# Mutations in an antibody Fv against an actinomycete carrier domain

The target was a carrier domain-containing protein from Actinomycetes, and the sequence used may represent a single domain of it.

Target sequence: MTEIDQGGLSRAEVEKRVAAIWSDVLHMPQDRPDATFFELQGQSISAVRIITRIEDELGVVVDVGLIFEDPDLATFTAAVVAAAGQDAQAAKPA

The binding site was a largely helical surface, with hydrophobic side chains lying beside acidic ones. The binder was an antibody Fv of 234 residues, made of a heavy and a light variable domain.

Starting design: VH: QVQLVQSGAEVKKPGSSVKVSCKASGGSFSKARIHWVRQAPGQGLEWMGIIAPKNGMPYYNQRFKGRVTITADESTSTAYMELSSLRSEDTAVYYCARSDLESSSGFALPVWGQGTLVTVSS VL: DIVMTQTPLSLSVTPGQPASISCRSSQSLLFSDGKNKLHWYLQKPGQSPQLLIYEASNRASGVPDRFSGSGSGTDFTLKISRVEAEDVGVYYCMQALKLPRTFGQGTKLEIK

Predicted structure:
């Protein structure tokens, strides 16, 4: 697949949708934009829900190891965008 | 300062289970990531799984799916790895290791336990 | 899973001579922060592994400056400028980009 779905999603639109998924699943308060996954009381079910929704809605496969590094939203979003670029590269064998 | 001390060596029969403990001292256990890595005699390192102790969240290498359970107890700063349905090829030294949450360390494993030999023999 | 391949698997070195160990990954290890999530460990005989190099090129605390790491993406190298007797053991590279974490097969360093 492309780095971002060719159906018209810009990098900025991907970032917005990732933030929406993250905030919804973790019930992120608006006054704590830099709170990390575990500070937002994330659990195994939260992690699965976030990753599954990102794959289903954006077509990006996200490695669960990222969650274990206790990212904040900004860090998580940057990694999702990077993973989208790597999905475009995965069509080429090493 | 930061240390991981593991439980002692074990001799087990095939088909049984073993539970290895890993007690952490120094640093913040709730911010640690405890990994389990094993090494069969004369062989390389094999990553088994990880736990985030604060929320009890584990992730397992699929090679061990269904046989490995990793848990943590914040009150005693201790992580546990249980391997069930033991076979002779599970004979190995089992290590716990701690990754650093600081991004500058790149999720390396700077702290390792001393290892626990588990021997599975009939 | 990311496959890590080390070469050589065994290395015999005269004391005072250099050594070089290669590690290749099946995928780029470059993370979104611009850093390669590739680490090197030494396991001395009878000991637990110890961290030598993190993020491809940074020496861990207490590691002598004769150890250096380089490389990016999929190709990484550990160099020892002058091998000493205490450097004997098995060297492992490990990727920390994805779960499961994966190690190279190891490179056994011996003294001639």

Residues are numbered sequentially along each chain, not by an antibody convention. All structures and effects described here came from computation, not from experiment.

In the starting model, target Phe68 was surrounded by heavy Arg33, Ile50, Ala52, Met57 and Tyr59, together with light Leu99. The heavy chain also covered target Phe38 and reached target Glu69, while the light chain lay along target Asp63 to Leu66. Each variant was made from the best design so far, called the incumbent, and compared with it.

## Heavy Ile50 to Ser

The Ile50 to Ser variant was expected to bind the target far more weakly than the starting design, which remained the incumbent. Heavy Ile50, in CDR-H2, had rested against target Phe68. Serine is small and polar, so it probably removed part of the hydrophobic wall around that ring. The variant could not be placed reliably on the target, however, and its contacts remained unknown.

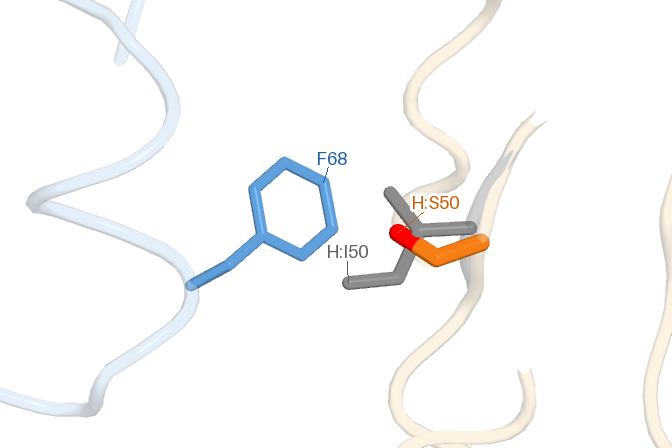
Heavy Ile50 to Ser is shown beside target Phe68, with the variant laid onto the earlier design's pose, the old side chain in gray, the new one in orange and the target in blue. In every panel, a dashed line is a polar contact in that particular model; the text goes by what most predictions agree on, which may be fewer bonds.

## Heavy Leu101 to Pro

The predicted outcome of Leu101 to Pro was a more stable complex, and this variant became the incumbent. The leucine, in CDR-H3, had only grazed target Phe68, whereas proline settled against target Glu69. Because its ring restricts backbone rotation, proline may also have held the loop in a shape suited to this part of the site.

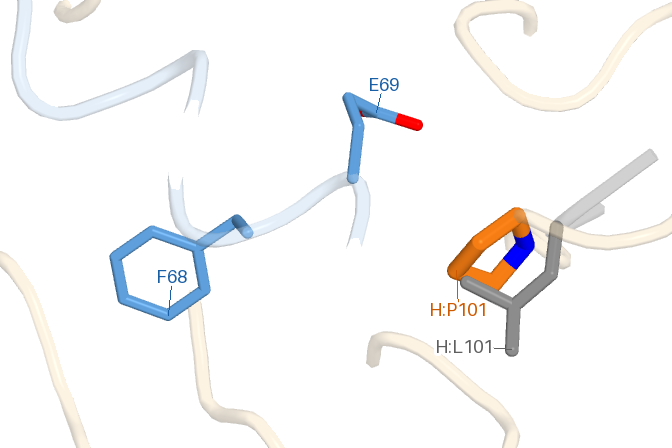
Heavy Leu101 to Pro is shown with target Phe68 and Glu69.

## Heavy Phe107 to Thr

The prediction for Phe107 to Thr was that it strengthened binding, so the mutation was carried forward. Both side chains at this CDR-H3 position lay against target Glu69, and elsewhere heavy Arg33 lost its contact with target Phe38. The contacts alone did not explain the gain. A small, polar threonine may simply have been a better neighbor for a carboxylate than a bulky aromatic ring.

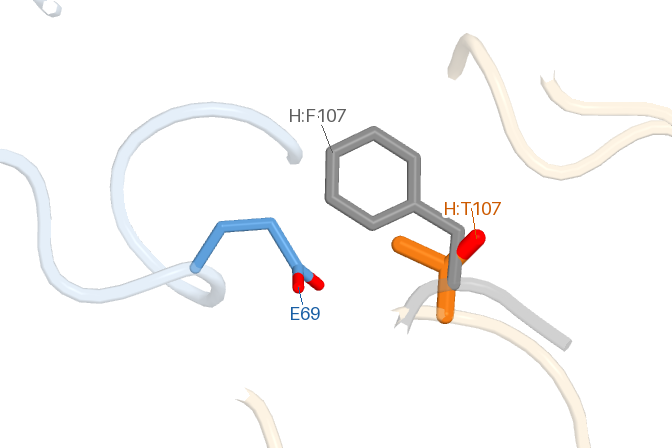
Heavy Phe107 to Thr is shown with target Glu69.

## Light Ser32 to Gly

With Ser32 changed to Gly, the binder was predicted to hold the target far less strongly, and the incumbent stood. This CDR-L1 serine had brushed target Ala78, Ala79 and Ala82, while glycine made no lasting contact. Heavy Lys54 also parted from target Phe38, and light Arg101 lost a salt bridge to target Glu69.

New contacts from heavy Arg33 to target Phe38, and from heavy Met57 to target Phe37 and Gln43, did not compensate. Such scattered changes suggested that a more flexible loop had altered the seating of the whole Fv.

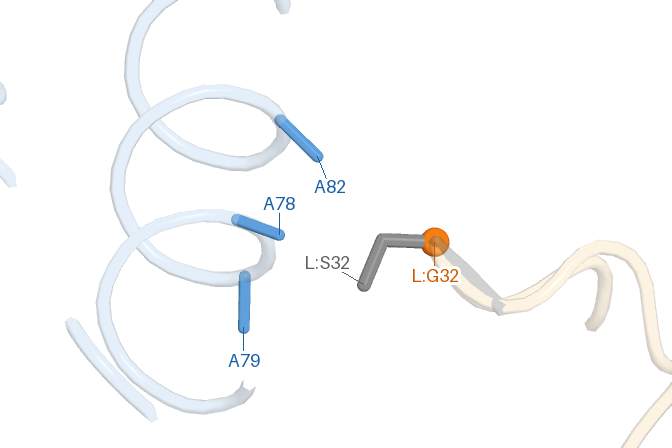
Light Ser32 to Gly is shown with target Ala78, Ala79 and Ala82.

## Heavy Glu102 to Lys

Compared with the incumbent, the Glu102 to Lys variant was expected to bind more tightly, and it took over. The glutamate, in CDR-H3, had made no persistent contact with the target. Lysine lay against target Asp70 and hydrogen-bonded to its backbone, and heavy Arg33 regained target Phe38. Beside target Glu69 and Asp70, exchanging a negative charge for a positive one plausibly turned repulsion into attraction, although the lysine showed no salt bridge.

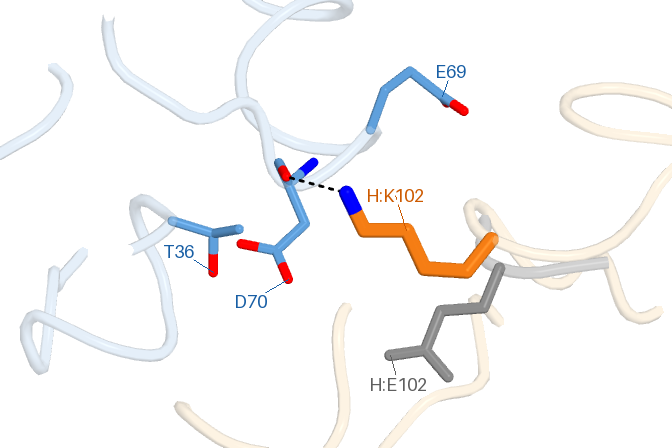
Heavy Glu102 to Lys is shown with target Thr36, Glu69 and Asp70.

## Heavy Met57 to Phe

The computed outcome of Met57 to Phe was a less stable complex, so methionine stayed. In the incumbent, this CDR-H2 residue touched target Ser44, Ile67 and Phe68. Phenylalanine kept those partners and added target Phe37, Phe38, Gln43 and Ala47, but heavy Lys54 lost target Phe38 and light Phe31 lost target Leu66. The rigid ring may have made room for itself at the expense of the fit elsewhere.

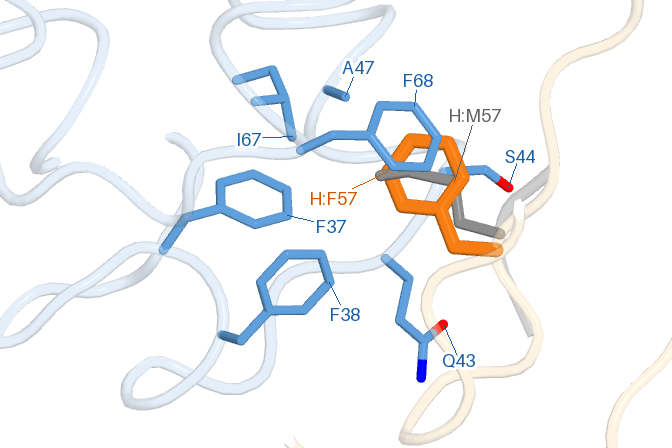
Heavy Met57 to Phe is shown with target Phe37, Phe38, Gln43, Ser44, Ala47, Ile67 and Phe68.

## Heavy Pro101 to Lys

The prediction was that Pro101 to Lys greatly weakened binding, and the mutation was dropped. Proline had rested against target Glu69, whereas lysine reached target Asp70 and formed a salt bridge. Meanwhile heavy Lys102 lost both its packing and its hydrogen bond with that aspartate, and heavy Lys54 left target Phe38. The adjacent lysines probably competed for the same partner, in a loop that no longer had proline to restrain it.

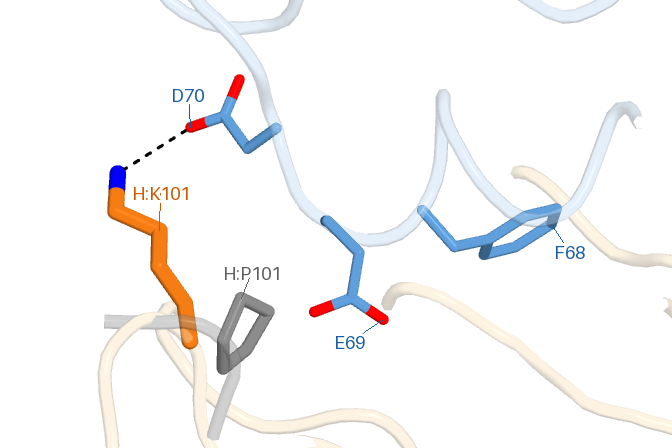
Heavy Pro101 to Lys is shown with target Phe68, Glu69 and Asp70.

## Heavy Tyr59 to Phe

With Tyr59 changed to Phe, the binder was predicted to bind about as strongly as before, and the incumbent kept its tyrosine. Either ring at this CDR-H2 position lay against target Val64 and Phe68. The two residues differ only by a hydroxyl group, which therefore seemed to contribute little.

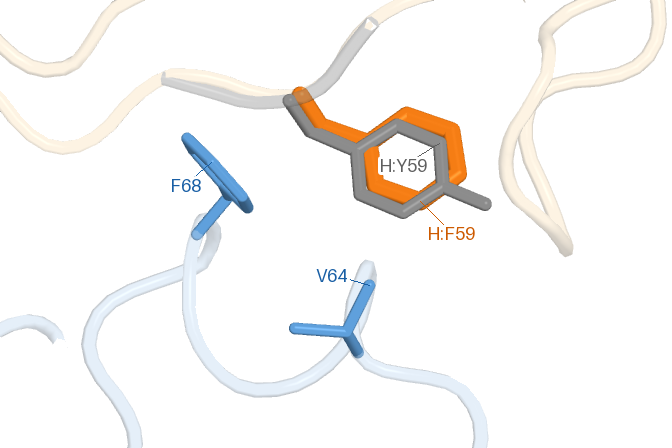
Heavy Tyr59 to Phe is shown with target Val64 and Phe68.

## Heavy Asn55 to Leu

The Asn55 to Leu variant was expected to bind more weakly than the incumbent and was set aside. The asparagine, in CDR-H2, had touched target Phe38 and hydrogen-bonded to the backbone of target Gly42. Leucine contacted target Phe37 and Phe38, but its side chain could not make that bond. Elsewhere, heavy Ala52 lost target Phe38 and light Ser32 gained target Ala78. The added hydrophobic contact apparently did not repay the loss of a well-placed polar one.

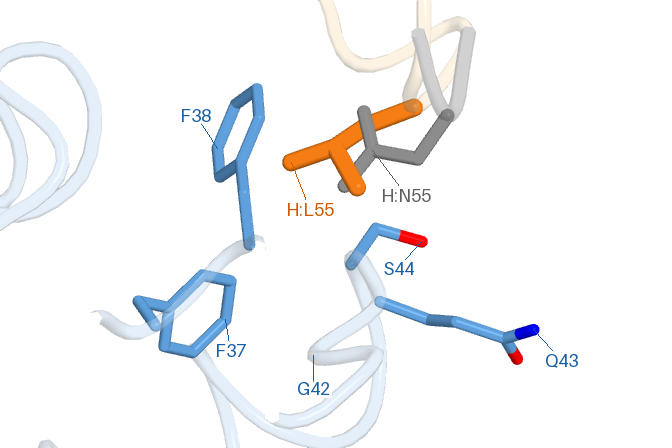
Heavy Asn55 to Leu is shown with target Phe37, Phe38, Gly42, Gln43 and Ser44.

## Light Leu99 to His

The modelled outcome of Leu99 to His was a much less stable complex, leaving the incumbent in place. This CDR-L3 leucine had fitted against target Val64, Gly65 and Phe68, while its backbone hydrogen-bonded to target Asp63. Histidine preserved all of these except the contact with the valine. A flat, polar imidazole was probably a poor substitute for a branched aliphatic group on this nonpolar surface.

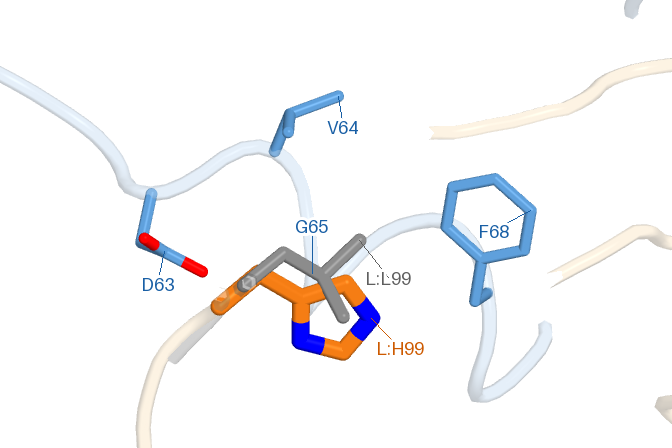
Light Leu99 to His is shown with target Asp63, Val64, Gly65 and Phe68.

## Heavy Met57 to Val

The prediction for Met57 to Val was that it sharply weakened binding, and it was not kept. Valine retained target Ser44 and Phe68 and picked up target Gln43, but no longer reached target Ile67. Heavy Lys54 also lost target Phe38. Taken with the phenylalanine result, this suggested that the position needed both reach and flexibility, which a short, beta-branched side chain lacks.

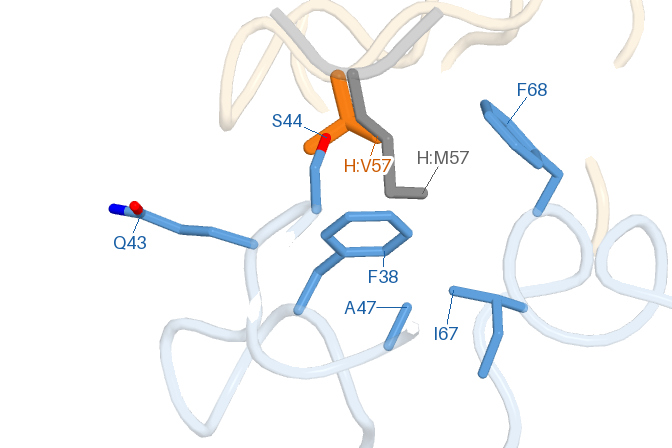
Heavy Met57 to Val is shown with target Phe38, Gln43, Ser44, Ala47, Ile67 and Phe68.

## Heavy Thr107 to Phe

With Thr107 changed back to Phe, the binder was predicted to bind far less strongly, so threonine remained. The ring touched target Phe68 as well as threonine's partner, target Glu69. However, light Arg101 lost its salt bridge to that glutamate, and heavy Lys102 no longer lay against target Asp70. The bulky ring probably disturbed the polar contacts along this acidic edge, consistent with the earlier mutation in the opposite direction.

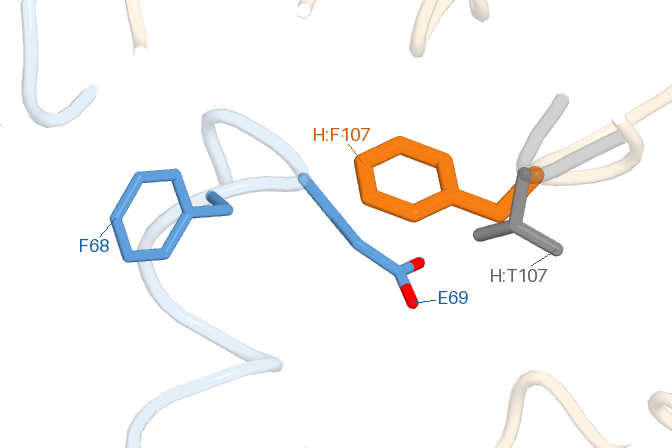
Heavy Thr107 to Phe is shown with target Phe68 and Glu69.

## Heavy Pro58 to Ala

The Pro58 to Ala variant was expected to bind more tightly than the incumbent and replaced it. Proline at this CDR-H2 position had only skimmed target Ser44 and Phe68, and alanine made only glancing contact with the latter. Across the interface, light Ser32 settled against target Ala78. The local contacts offered no clear explanation, though freeing the backbone between heavy Met57 and Tyr59 may have let the Fv sit better.

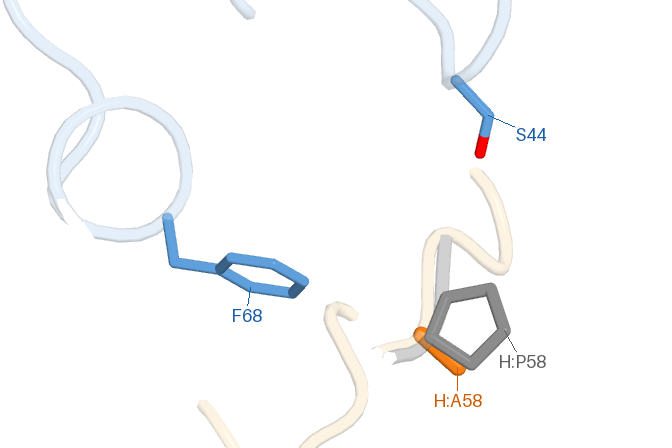
Heavy Pro58 to Ala is shown with target Ser44 and Phe68.

## Heavy Arg33 to Ser

The predicted outcome of Arg33 to Ser was a destabilized complex, and arginine was retained. From CDR-H1, its long side chain had lain against target Phe38 and Phe68, with a hydrogen bond to the backbone of the latter. Serine scarcely reached target Phe68, and heavy Asn55 exchanged its contact with target Phe38 for one with target Gln43. Serine was presumably too short to provide either the packing or the bond.

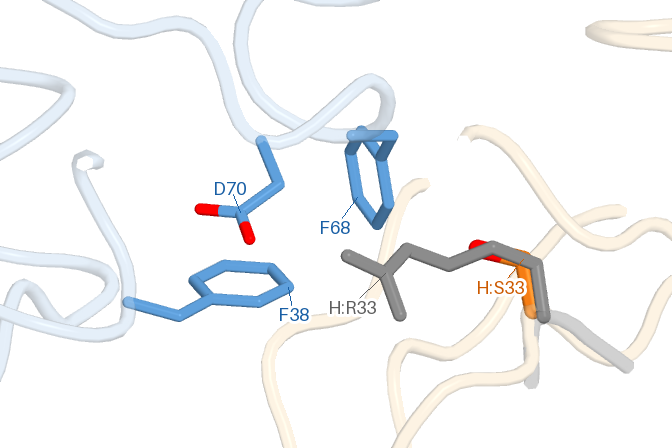
Heavy Arg33 to Ser is shown with target Phe38, Phe68 and Asp70.

## Heavy Met57 to Phe, beside Ala58

In the incumbent carrying heavy Ala58, the prediction was again that Met57 to Phe weakened binding, and methionine stayed. Methionine had contacted target Phe38, Ser44, Ile67 and Phe68. The ring added target Ala47 and Val64 but gave up target Phe38, as did heavy Arg33. The details differed between the two backgrounds, yet in both the ring cost another residue its contact with target Phe38, suggesting a mismatch of shape.

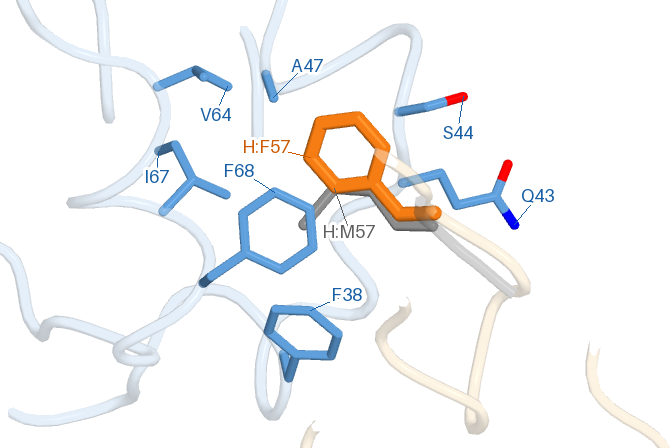
Heavy Met57 to Phe is shown with target Phe38, Gln43, Ser44, Ala47, Val64, Ile67 and Phe68.

## Heavy Pro101 to Gly

With Pro101 changed to Gly, the binder was predicted to bind less strongly, and the incumbent was unchanged. Proline's contact with target Glu69 dwindled to a faint touch. Leucine, lysine and glycine had thus all ranked below proline despite their very different side chains, which pointed to its compact ring and constrained backbone as the likely advantage.

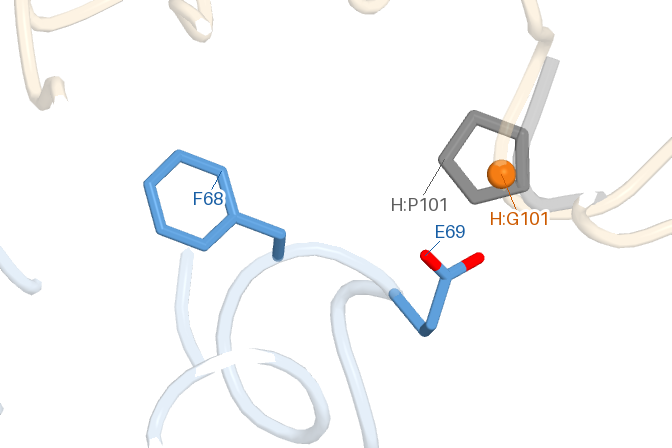
Heavy Pro101 to Gly is shown with target Phe68 and Glu69.

## The final design

The best design carried four mutations, all in the heavy chain: Leu101 to Pro, Phe107 to Thr, Glu102 to Lys and Pro58 to Ala. It was predicted to bind far better than the starting design, and its interface was modelled with confidence.

Final design: VH: QVQLVQSGAEVKKPGSSVKVSCKASGGSFSKARIHWVRQAPGQGLEWMGIIAPKNGMAYYNQRFKGRVTITADESTSTAYMELSSLRSEDTAVYYCARSDPKSSSGTALPVWGQGTLVTVSS VL: DIVMTQTPLSLSVTPGQPASISCRSSQSLLFSDGKNKLHWYLQKPGQSPQLLIYEASNRASGVPDRFSGSGSGTDFTLKISRVEAEDVGVYYCMQALKLPRTFGQGTKLEIK

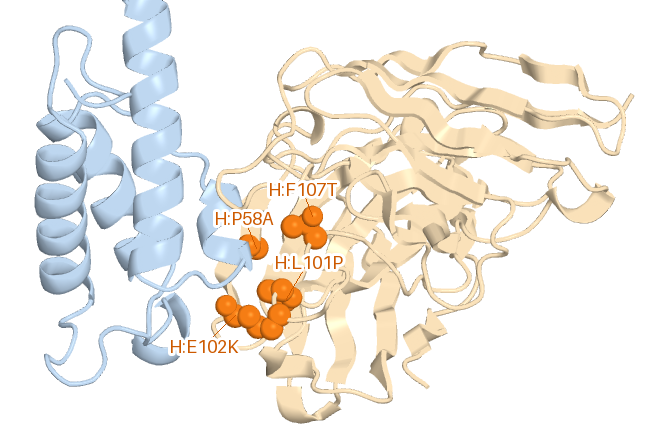
The whole final complex is shown with the target in pale blue, the binder in pale orange and the side chains that differ from the start as orange spheres.

## What this target wanted from a binder

The predictions favored a close, largely nonpolar enclosure for target Phe68 and its neighbors. This meant branched aliphatic side chains at heavy 50 and light 99, a long, flexible methionine at heavy 57, and either tyrosine or phenylalanine at heavy 59. Heavy Arg33 and Asn55 each combined contact with target Phe38 and a hydrogen bond to the target backbone.

At the acidic edge formed by target Glu69 and Asp70, the predictions favored lysine at heavy 102 and a small threonine at heavy 107, with the salt bridge from light Arg101 intact. Backbone preferences depended on position: proline was favored at heavy 101, but alanine did better at heavy 58.

The predictions disfavored polar replacements at heavy 50 and light 99, phenylalanine at heavy 57 or 107, valine at heavy 57, and glycine at light 32 or heavy 101. They also went against giving up the hydrogen bonds of heavy Arg33 and Asn55, and against a second lysine at heavy 101. Extra packing or a new salt bridge was a poor guide to predicted binding when it displaced contacts that other residues already made.